# Tuning an antibody Fv against an antibiotic biosynthesis monooxygenase

The target is an antibiotic biosynthesis monooxygenase from Actinomycetota.

Target sequence: MSVQIVRFTTSATDVPAVEAAIETMVAAIHRERPPGTRFSSWKLADGVTFLNVLELEDGVDNPLLGIPECRAYQKELARWVAEPPRPQPVTVVGAYA

Starting Fv, numbered sequentially along each chain: VH: QVQLVQSGAEVKKPGSSVKVSCKASGYTDDFSFISWVRQAPGQGLEYLGYIYLLKGWANYNEKFKGRVTITADKSTSTAYMELSSLRSEDTAVYYCARMSFDYFDDDDDDVWGQGTMVTVSS VL: DVVMTQSPLSLPVTLGQPASISCRSSQSPNQFFLFPTLNWFQQRPGQSPRRLIYKTSNRDSGVPDRFSGSGSGTDFTLKISRVEAEDVGVYYCMQPSLFFLTFGQGTKLEIK

A model of the two together, with the target as the first chain:
Amino acid sequence: MSVQIVRFTTSATDVPAVEAAIETMVAAIHRERPPGTRFSSWKLADGVTFLNVLELEDGVDNPLLGIPECRAYQKELARWVAEPPRPQPVTVVGAYA
Amino acid sequence: QVQLVQSGAEVKKPGSSVKVSCKASGYTDDFSFISWVRQAPGQGLEYLGYIYLLKGWANYNEKFKGRVTITADKSTSTAYMELSSLRSEDTAVYYCARMSFDYFDDDDDDVWGQGTMVTVSS
Amino acid sequence: DVVMTQSPLSLPVTLGQPASISCRSSQSPNQFFLFPTLNWFQQRPGQSPRRLIYKTSNRDSGVPDRFSGSGSGTDFTLKISRVEAEDVGVYYCMQPSLFFLTFGQGTKLEIK
């Protein structure tokens, strides 16, 4: 299992566009149902900071590259972020579903 | 078609600063990254840092952090690299380049400037 | 810090013979939506560098098909199927990462 997170801050003016792009991307992920993949997006309480989480099972190549809406979101991300979006790999300490 | 044209050669004394310009002629959109790379005589390529034109992000190779400043002026389509506290080891050809980065799934062609020779001597 | 290690650093080749250059990174870059990739650059004598290969295996426009790139993870290879006189120069690898700002040491290709 690999997990990466990206945390970024945007302007209040751009928040609706960011939310719409994330919703479009998530809808496309649901359409394609890629195996071994979980993606979540959260807006923090400040209303302008987002946390995106990508989980891939062992041996799964990232299938989101094959989804046009995910590529479109990734290209648009540079419009919205206040600083370079650094992905951080994280270690799972525990989980409950 | 984009071309990057750099300022002319410079001779500097140790301890001074140099500022090299890189002007884009032709189209460069706001989503472009301008990188700075140097090459000492007989040596390999050494990455200094980049600037993202849309947001003004600048990121630097840790080796040069504290001595290098990269900026851009969108109204003139010009990027700048300033290196301070010059030493003889900073004698090199300095290149600017429009580079693509894989994080944004960008396939745009790279474009390189002609290079600027900076000589640091007493 | 990421280190890009090229091998060999000096590559004398007979005209018409194949050439192969390897590049190894000390760690795979963090990528959120992309697999790790590698770019290859060529610098002919007296010229600015130019990109030959992007995203590991794609040739840039105008690059002859005798150039090919391959690899994954931390190990990558540039191959020239039949070396021509115009291929003389220095070849560099680089991961096109916002956070890994480094080139390989360079491989000098010469006709022997």

All structures here are computed rather than measured, so every effect on binding is a prediction.

## The aromatic side chains of the loops

Problem: What's the verdict on VL F32→Q/F99→A?

Solution: Unfavourable, with far weaker predicted binding. VL F32 originally lies against target strand residues including V6, F39 and L54, while VL F99 covers the target's P84–P87 loop. The variant cannot be placed reliably. Losing two hydrophobic rings is a plausible cause, but this trial cannot separate them. The starting Fv remains the working design.

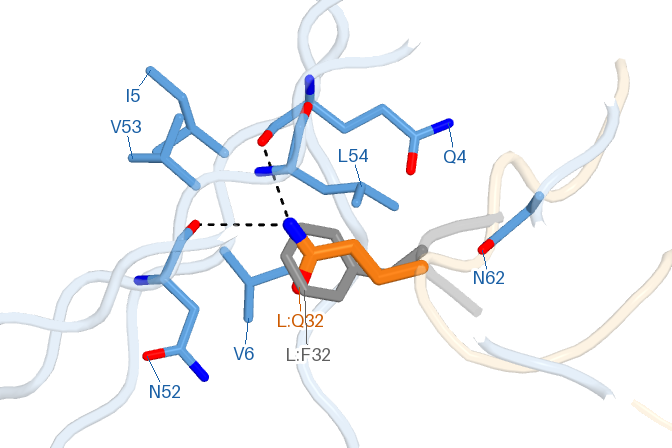
VL F32→Q near target Q4, V6 and L54, with the old side chain gray, the new one orange and target residues blue. Only one of the repeated predictions is pictured each time, with dashes for its possible hydrogen bonds; the text goes by what most predictions agree on, which may be fewer bonds.

Problem: Is VH W57→V something I'd regret ordering?

Solution: Probably; modelled binding gets much worse. This CDR-H2 tryptophan spans target A78 and V81–P84 and hydrogen-bonds to the backbone of target A82. Valine is much smaller and has no side-chain donor, which may be why no convincing pose emerges. Tryptophan stays.

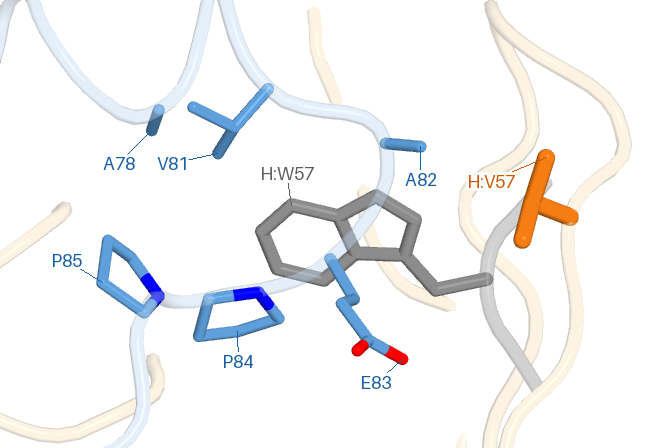
VH W57→V beside target A78 and V81–P85.

Problem: Will the target be bound less tightly after VH D105→Y/VL F35→P?

Solution: Yes, less tightly, by prediction. VH D105 only grazes target R71 and K75, and tyrosine finds no lasting partner. VL P35 still meets target L65. The pose shifts, however: despite some new contacts, VH W57 leaves target E83 and P84, and VH Y103 loses its backbone hydrogen bond to target Q74. Either mutation could be responsible, and neither is kept.

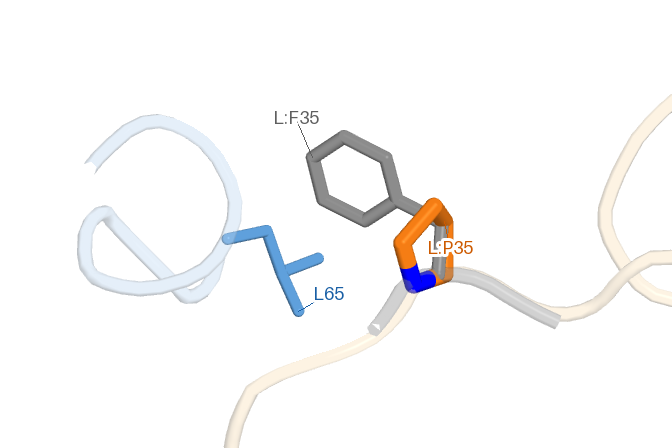
VL F35→P beside target L65, with the old binder laid onto the new pose.

Problem: What's the verdict on VH Y103→H/VL F99→L?

Solution: Unfavourable: computed binding weakens. VH Y103, in CDR-H3, rests on target L77, P85 and P87, sharing the proline-rich loop with VL F99. Smaller replacements may cover those rings less well, though the pose is too uncertain to tell. Both are dropped.

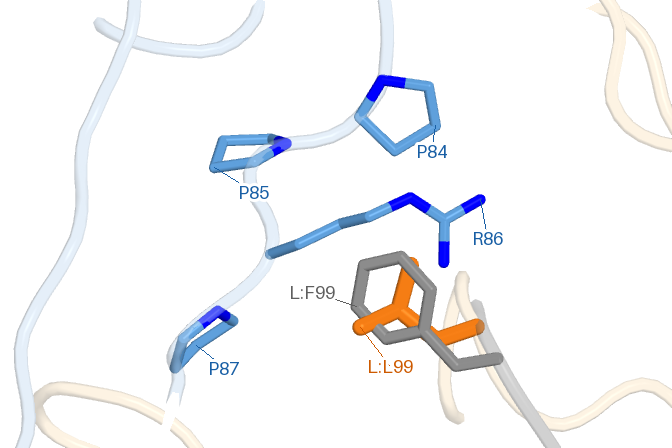
VL F99→L beside target P84–P87.

Problem: Would I regret ordering VH Y103→V?

Solution: Probably; binding is expected to worsen, so tyrosine stays. The variant has no dependable pose to inspect. Aromatic rings often stack well against proline, and a short, branched valine probably cannot reach across target L77, P85 and P87.

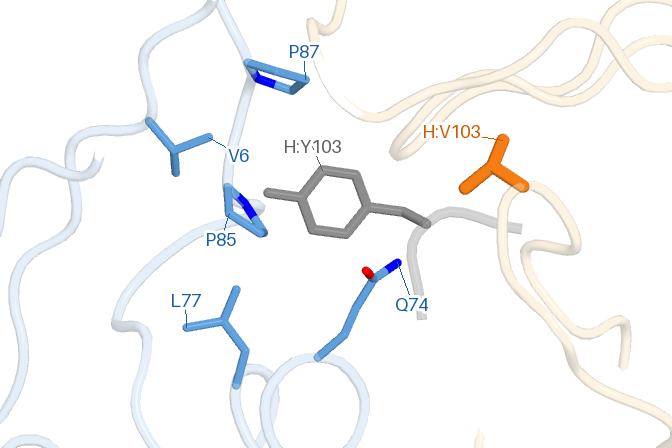
VH Y103→V laid onto the earlier design's pose, near target Q74, L77, P85 and P87.

Problem: Will VH W57→P loosen the hold on the target?

Solution: Yes, the predicted hold is looser. Of tryptophan's broad footprint, proline retains only target E83, and the backbone hydrogen bond disappears. VH Y52 and VL L98 pick up target P84 as VL F99 releases it, apparently without making up the loss. The working design is unchanged.

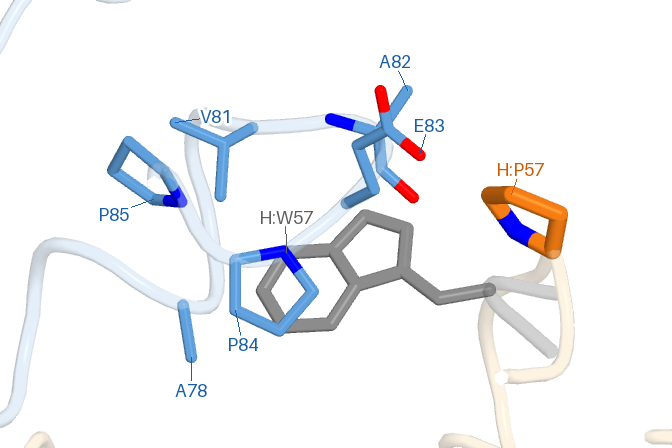
VH W57→P beside target A78 and V81–P85.

Problem: What's the verdict on VH Y52→F?

Solution: Favourable: predicted binding improves. Removing this CDR-H2 hydroxyl costs a hydrogen bond to the backbone of target A78, but the ring stays against that residue. VH F31 and F104 gain contact with target K75, while VH Y103 loses its packing against target P85. Burying a hydroxyl means stripping away water, and perhaps this bond never repaid that cost. VH F52 joins the working design.

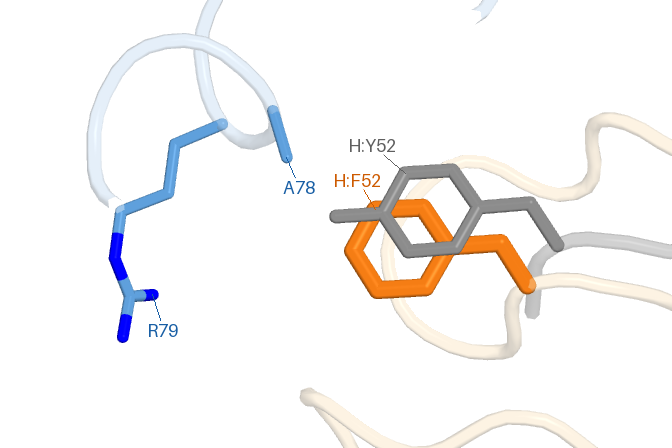
VH Y52→F beside target A78 and R79.

## The target's proline-rich loop and the helix before it

Problem: Is VL F99→I an order I'd regret?

Solution: Probably; computed binding gets worse. In the working design, this CDR-L3 phenylalanine touches target P84 and R86. Isoleucine meets target R86 and P87 instead, and VL F32 slips off target V53. Hydrophobicity alone seems insufficient here, and a flat ring may fit better. Phenylalanine stays.

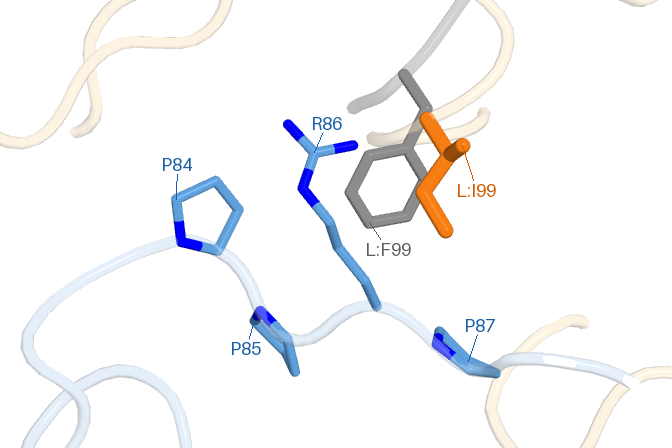
VL F99→I beside target P84–P87.

Problem: Will the target be held less tightly after VH K55→N?

Solution: Yes, less tightly in the model. This CDR-H2 lysine lies along target R79 and hydrogen-bonds to its backbone. Asparagine bonds to the backbone of target A78 instead and gives up the packing, perhaps because it is too short. VH Y103 also loses a hydrogen bond to target P85. Lysine is retained.

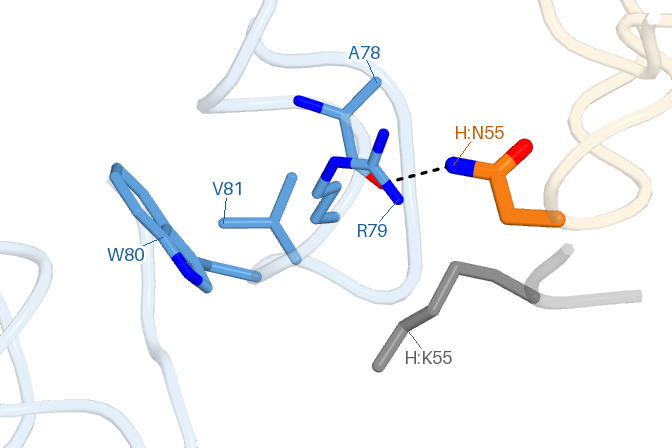
VH K55→N beside target A78–V81.

Problem: What's the verdict on VH K55→W?

Solution: Unfavourable, with weaker binding predicted. Tryptophan preserves the packing against target R79, but its hydrogen bond also moves to target A78. Bulk therefore seems no substitute for lysine, whose flexible, positive tip may suit the exposed carbonyls at a helix end. The mutation is discarded.

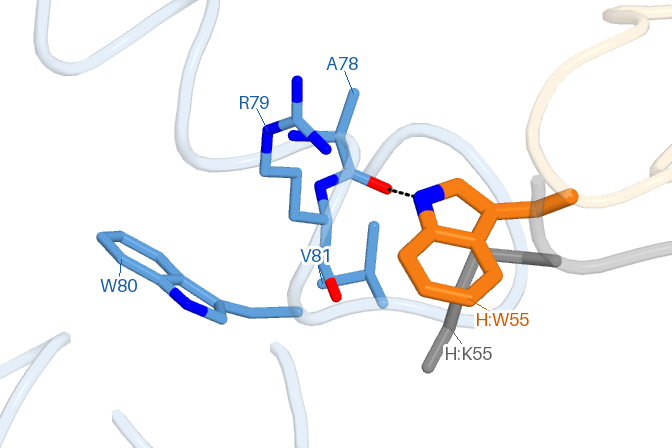
VH K55→W beside target A78–V81.

Problem: Would I regret ordering VL F99→A by itself?

Solution: Probably; expected binding gets far worse, and no reliable pose is found. A methyl group presumably cannot replace the ring's contact with target P84 and R86. This mutation could account for the first trial's result without any help from VL F32→Q. The working design keeps VL F99.

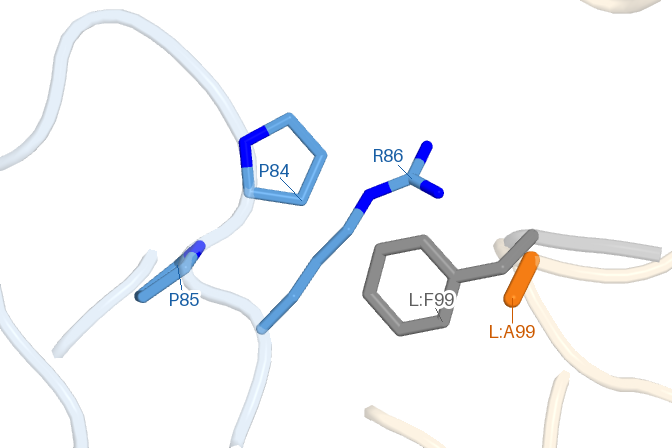
VL F99→A beside target P84, P85 and R86.

## CDR-L1, CDR-H2 and the target's helices

Problem: Will the target be bound less tightly after VL F33→L?

Solution: No, more tightly, according to the prediction. Leucine at this CDR-L1 position keeps target L64, L65, Y73 and Q74, while giving up target M25 and a backbone hydrogen bond to target Q74. Nearby, VL L34 gains target P87 and VL F35 gains target R71. The smaller side chain may let the whole loop settle better. VL L33 is carried forward.

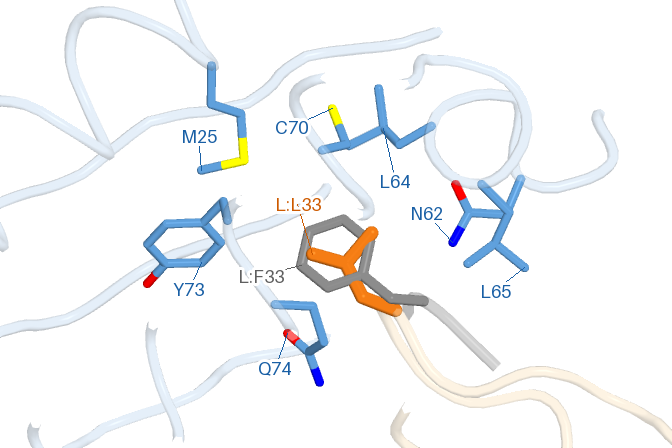
VL F33→L among target M25, L64, L65, Y73 and Q74.

Problem: What's the verdict on VH K55→E/D102→F?

Solution: Unfavourable, with much weaker modelled binding and no trustworthy pose. The first mutation reverses a charge beside target R79. The second puts a hydrophobic ring at a CDR-H3 position that had no consistent target contact. This trial alone cannot divide the blame, and neither is adopted.

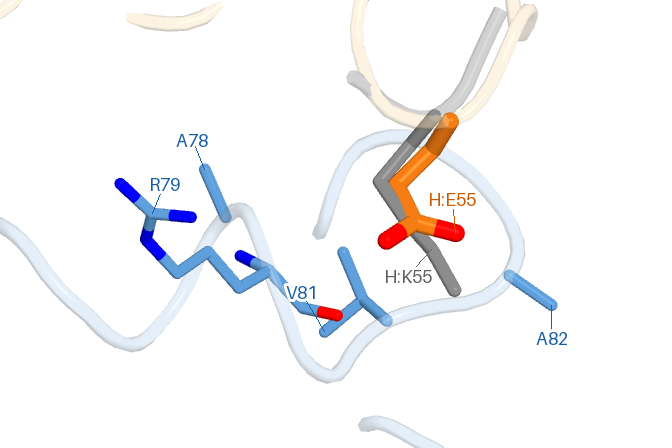
VH K55→E beside target A78, R79, V81 and A82.

Problem: Is VH K55→E alone something I'd regret ordering?

Solution: Probably; predicted binding again gets far worse. Glutamate next to arginine sounds attractive, but it only rests against target R79, forming no salt bridge and losing lysine's backbone hydrogen bond. VH W57 also loses its bond to target A82. A negative charge may be repelled by the carbonyls at the helix end. This mutation is enough to explain the preceding result, and lysine stays.

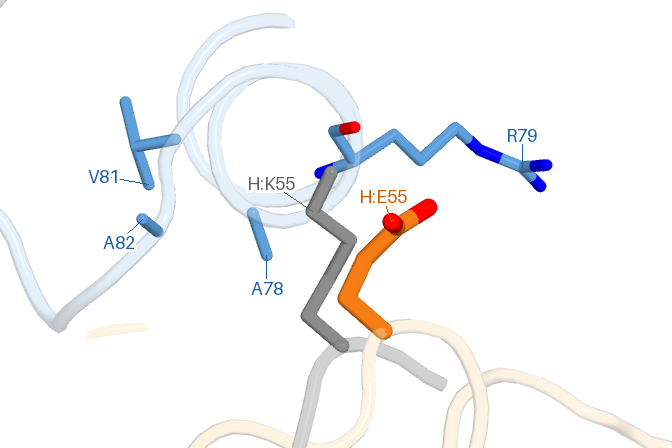
VH K55→E with target A78, R79, V81 and A82.

Problem: Will VH K55→E/VL F32→Q loosen the hold on the target?

Solution: Yes, the computed hold is far looser. VH E55 again just touches target R79. VL Q32 merely brushes target Q4, abandoning phenylalanine's hydrophobic patch and backbone hydrogen bonds, and VL L33 loses target L65 and Q74. That looks costly, but VH K55→E is already very damaging alone, so glutamine's share is unknown. Both are dropped.

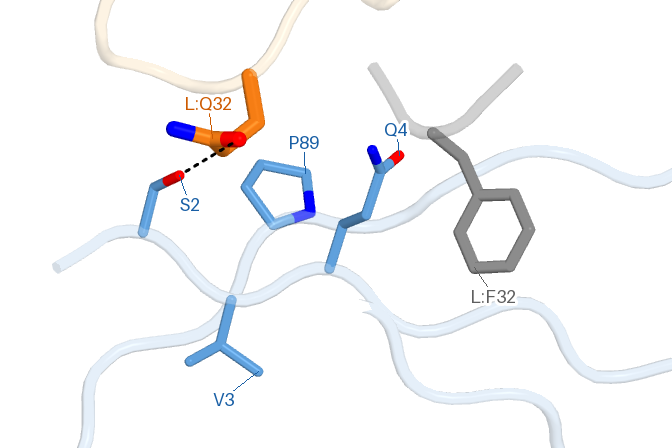
VL F32→Q near target S2, V3, Q4 and P89, with the old binder laid onto the new pose.

Problem: What's the verdict on VH L54→E/VL F35→S?

Solution: Favourable: modelled binding improves. VH E54 keeps leucine's contact with target R79 and adds a salt bridge to it, while VL S35 lets go of target L65 and R71. VH F52 gains target R79, and VH W57 trades a hydrogen bond to target A82 for one to A78. VH K55 loses its bond to target R79, so that bond alone seems not to explain lysine's value. The salt bridge is a plausible source of the gain, but neither mutation is tested alone. Both enter the working design.

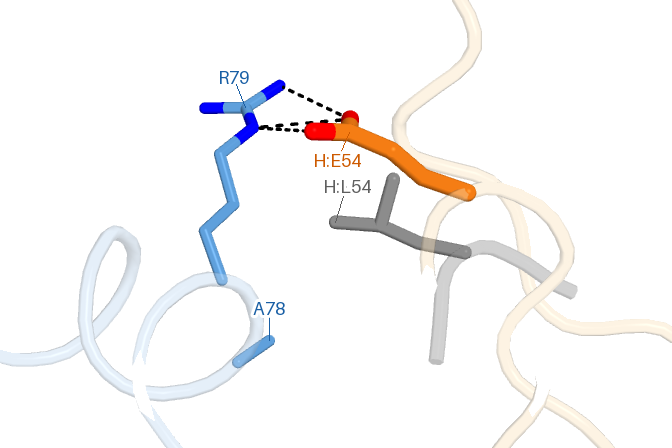
VH L54→E beside target A78 and R79.

## The whole interface

The best design carries VH Y52→F/L54→E and VL F33→L/F35→S, and is predicted to bind far better than the starting Fv.

Final sequence: VH: QVQLVQSGAEVKKPGSSVKVSCKASGYTDDFSFISWVRQAPGQGLEYLGYIFLEKGWANYNEKFKGRVTITADKSTSTAYMELSSLRSEDTAVYYCARMSFDYFDDDDDDVWGQGTMVTVSS VL: DVVMTQSPLSLPVTLGQPASISCRSSQSPNQFLLSPTLNWFQQRPGQSPRRLIYKTSNRDSGVPDRFSGSGSGTDFTLKISRVEAEDVGVYYCMQPSLFFLTFGQGTKLEIK

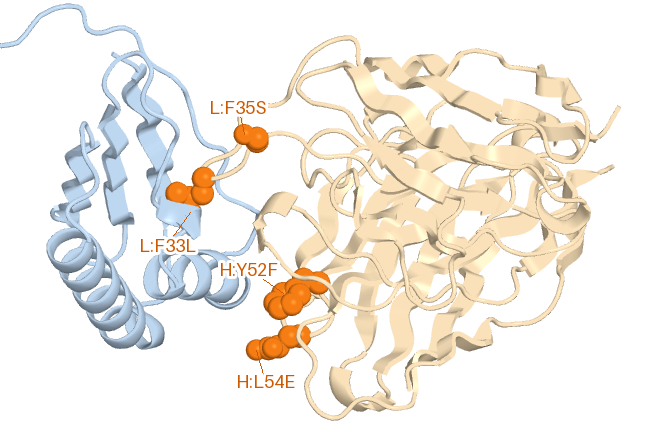
The final complex, with the target pale blue, the binder pale orange and side chains that differ from the start as orange spheres.

The predictions favour aromatic rings around the target's V81–P87 loop: tryptophan at VH 57, tyrosine at VH 103 and phenylalanine at VL 99. Along the target's helices they favour slightly trimmed hydrophobic side chains, with VH F52 against target A78 and VL L33 against target L64 and L65. VL F32 covers target V6 and L54 and looks worth keeping, although it is never mutated alone. The ring at VL 35 appears dispensable, at least alongside VH E54.

Near target R79, the placement of charge seems to matter. The favoured arrangement has glutamate at VH 54, where it forms a salt bridge, and lysine next door at VH 55. The changes the predictions argue against most strongly are an acid at VH 55 and a small side chain in place of VH W57 or VL F99.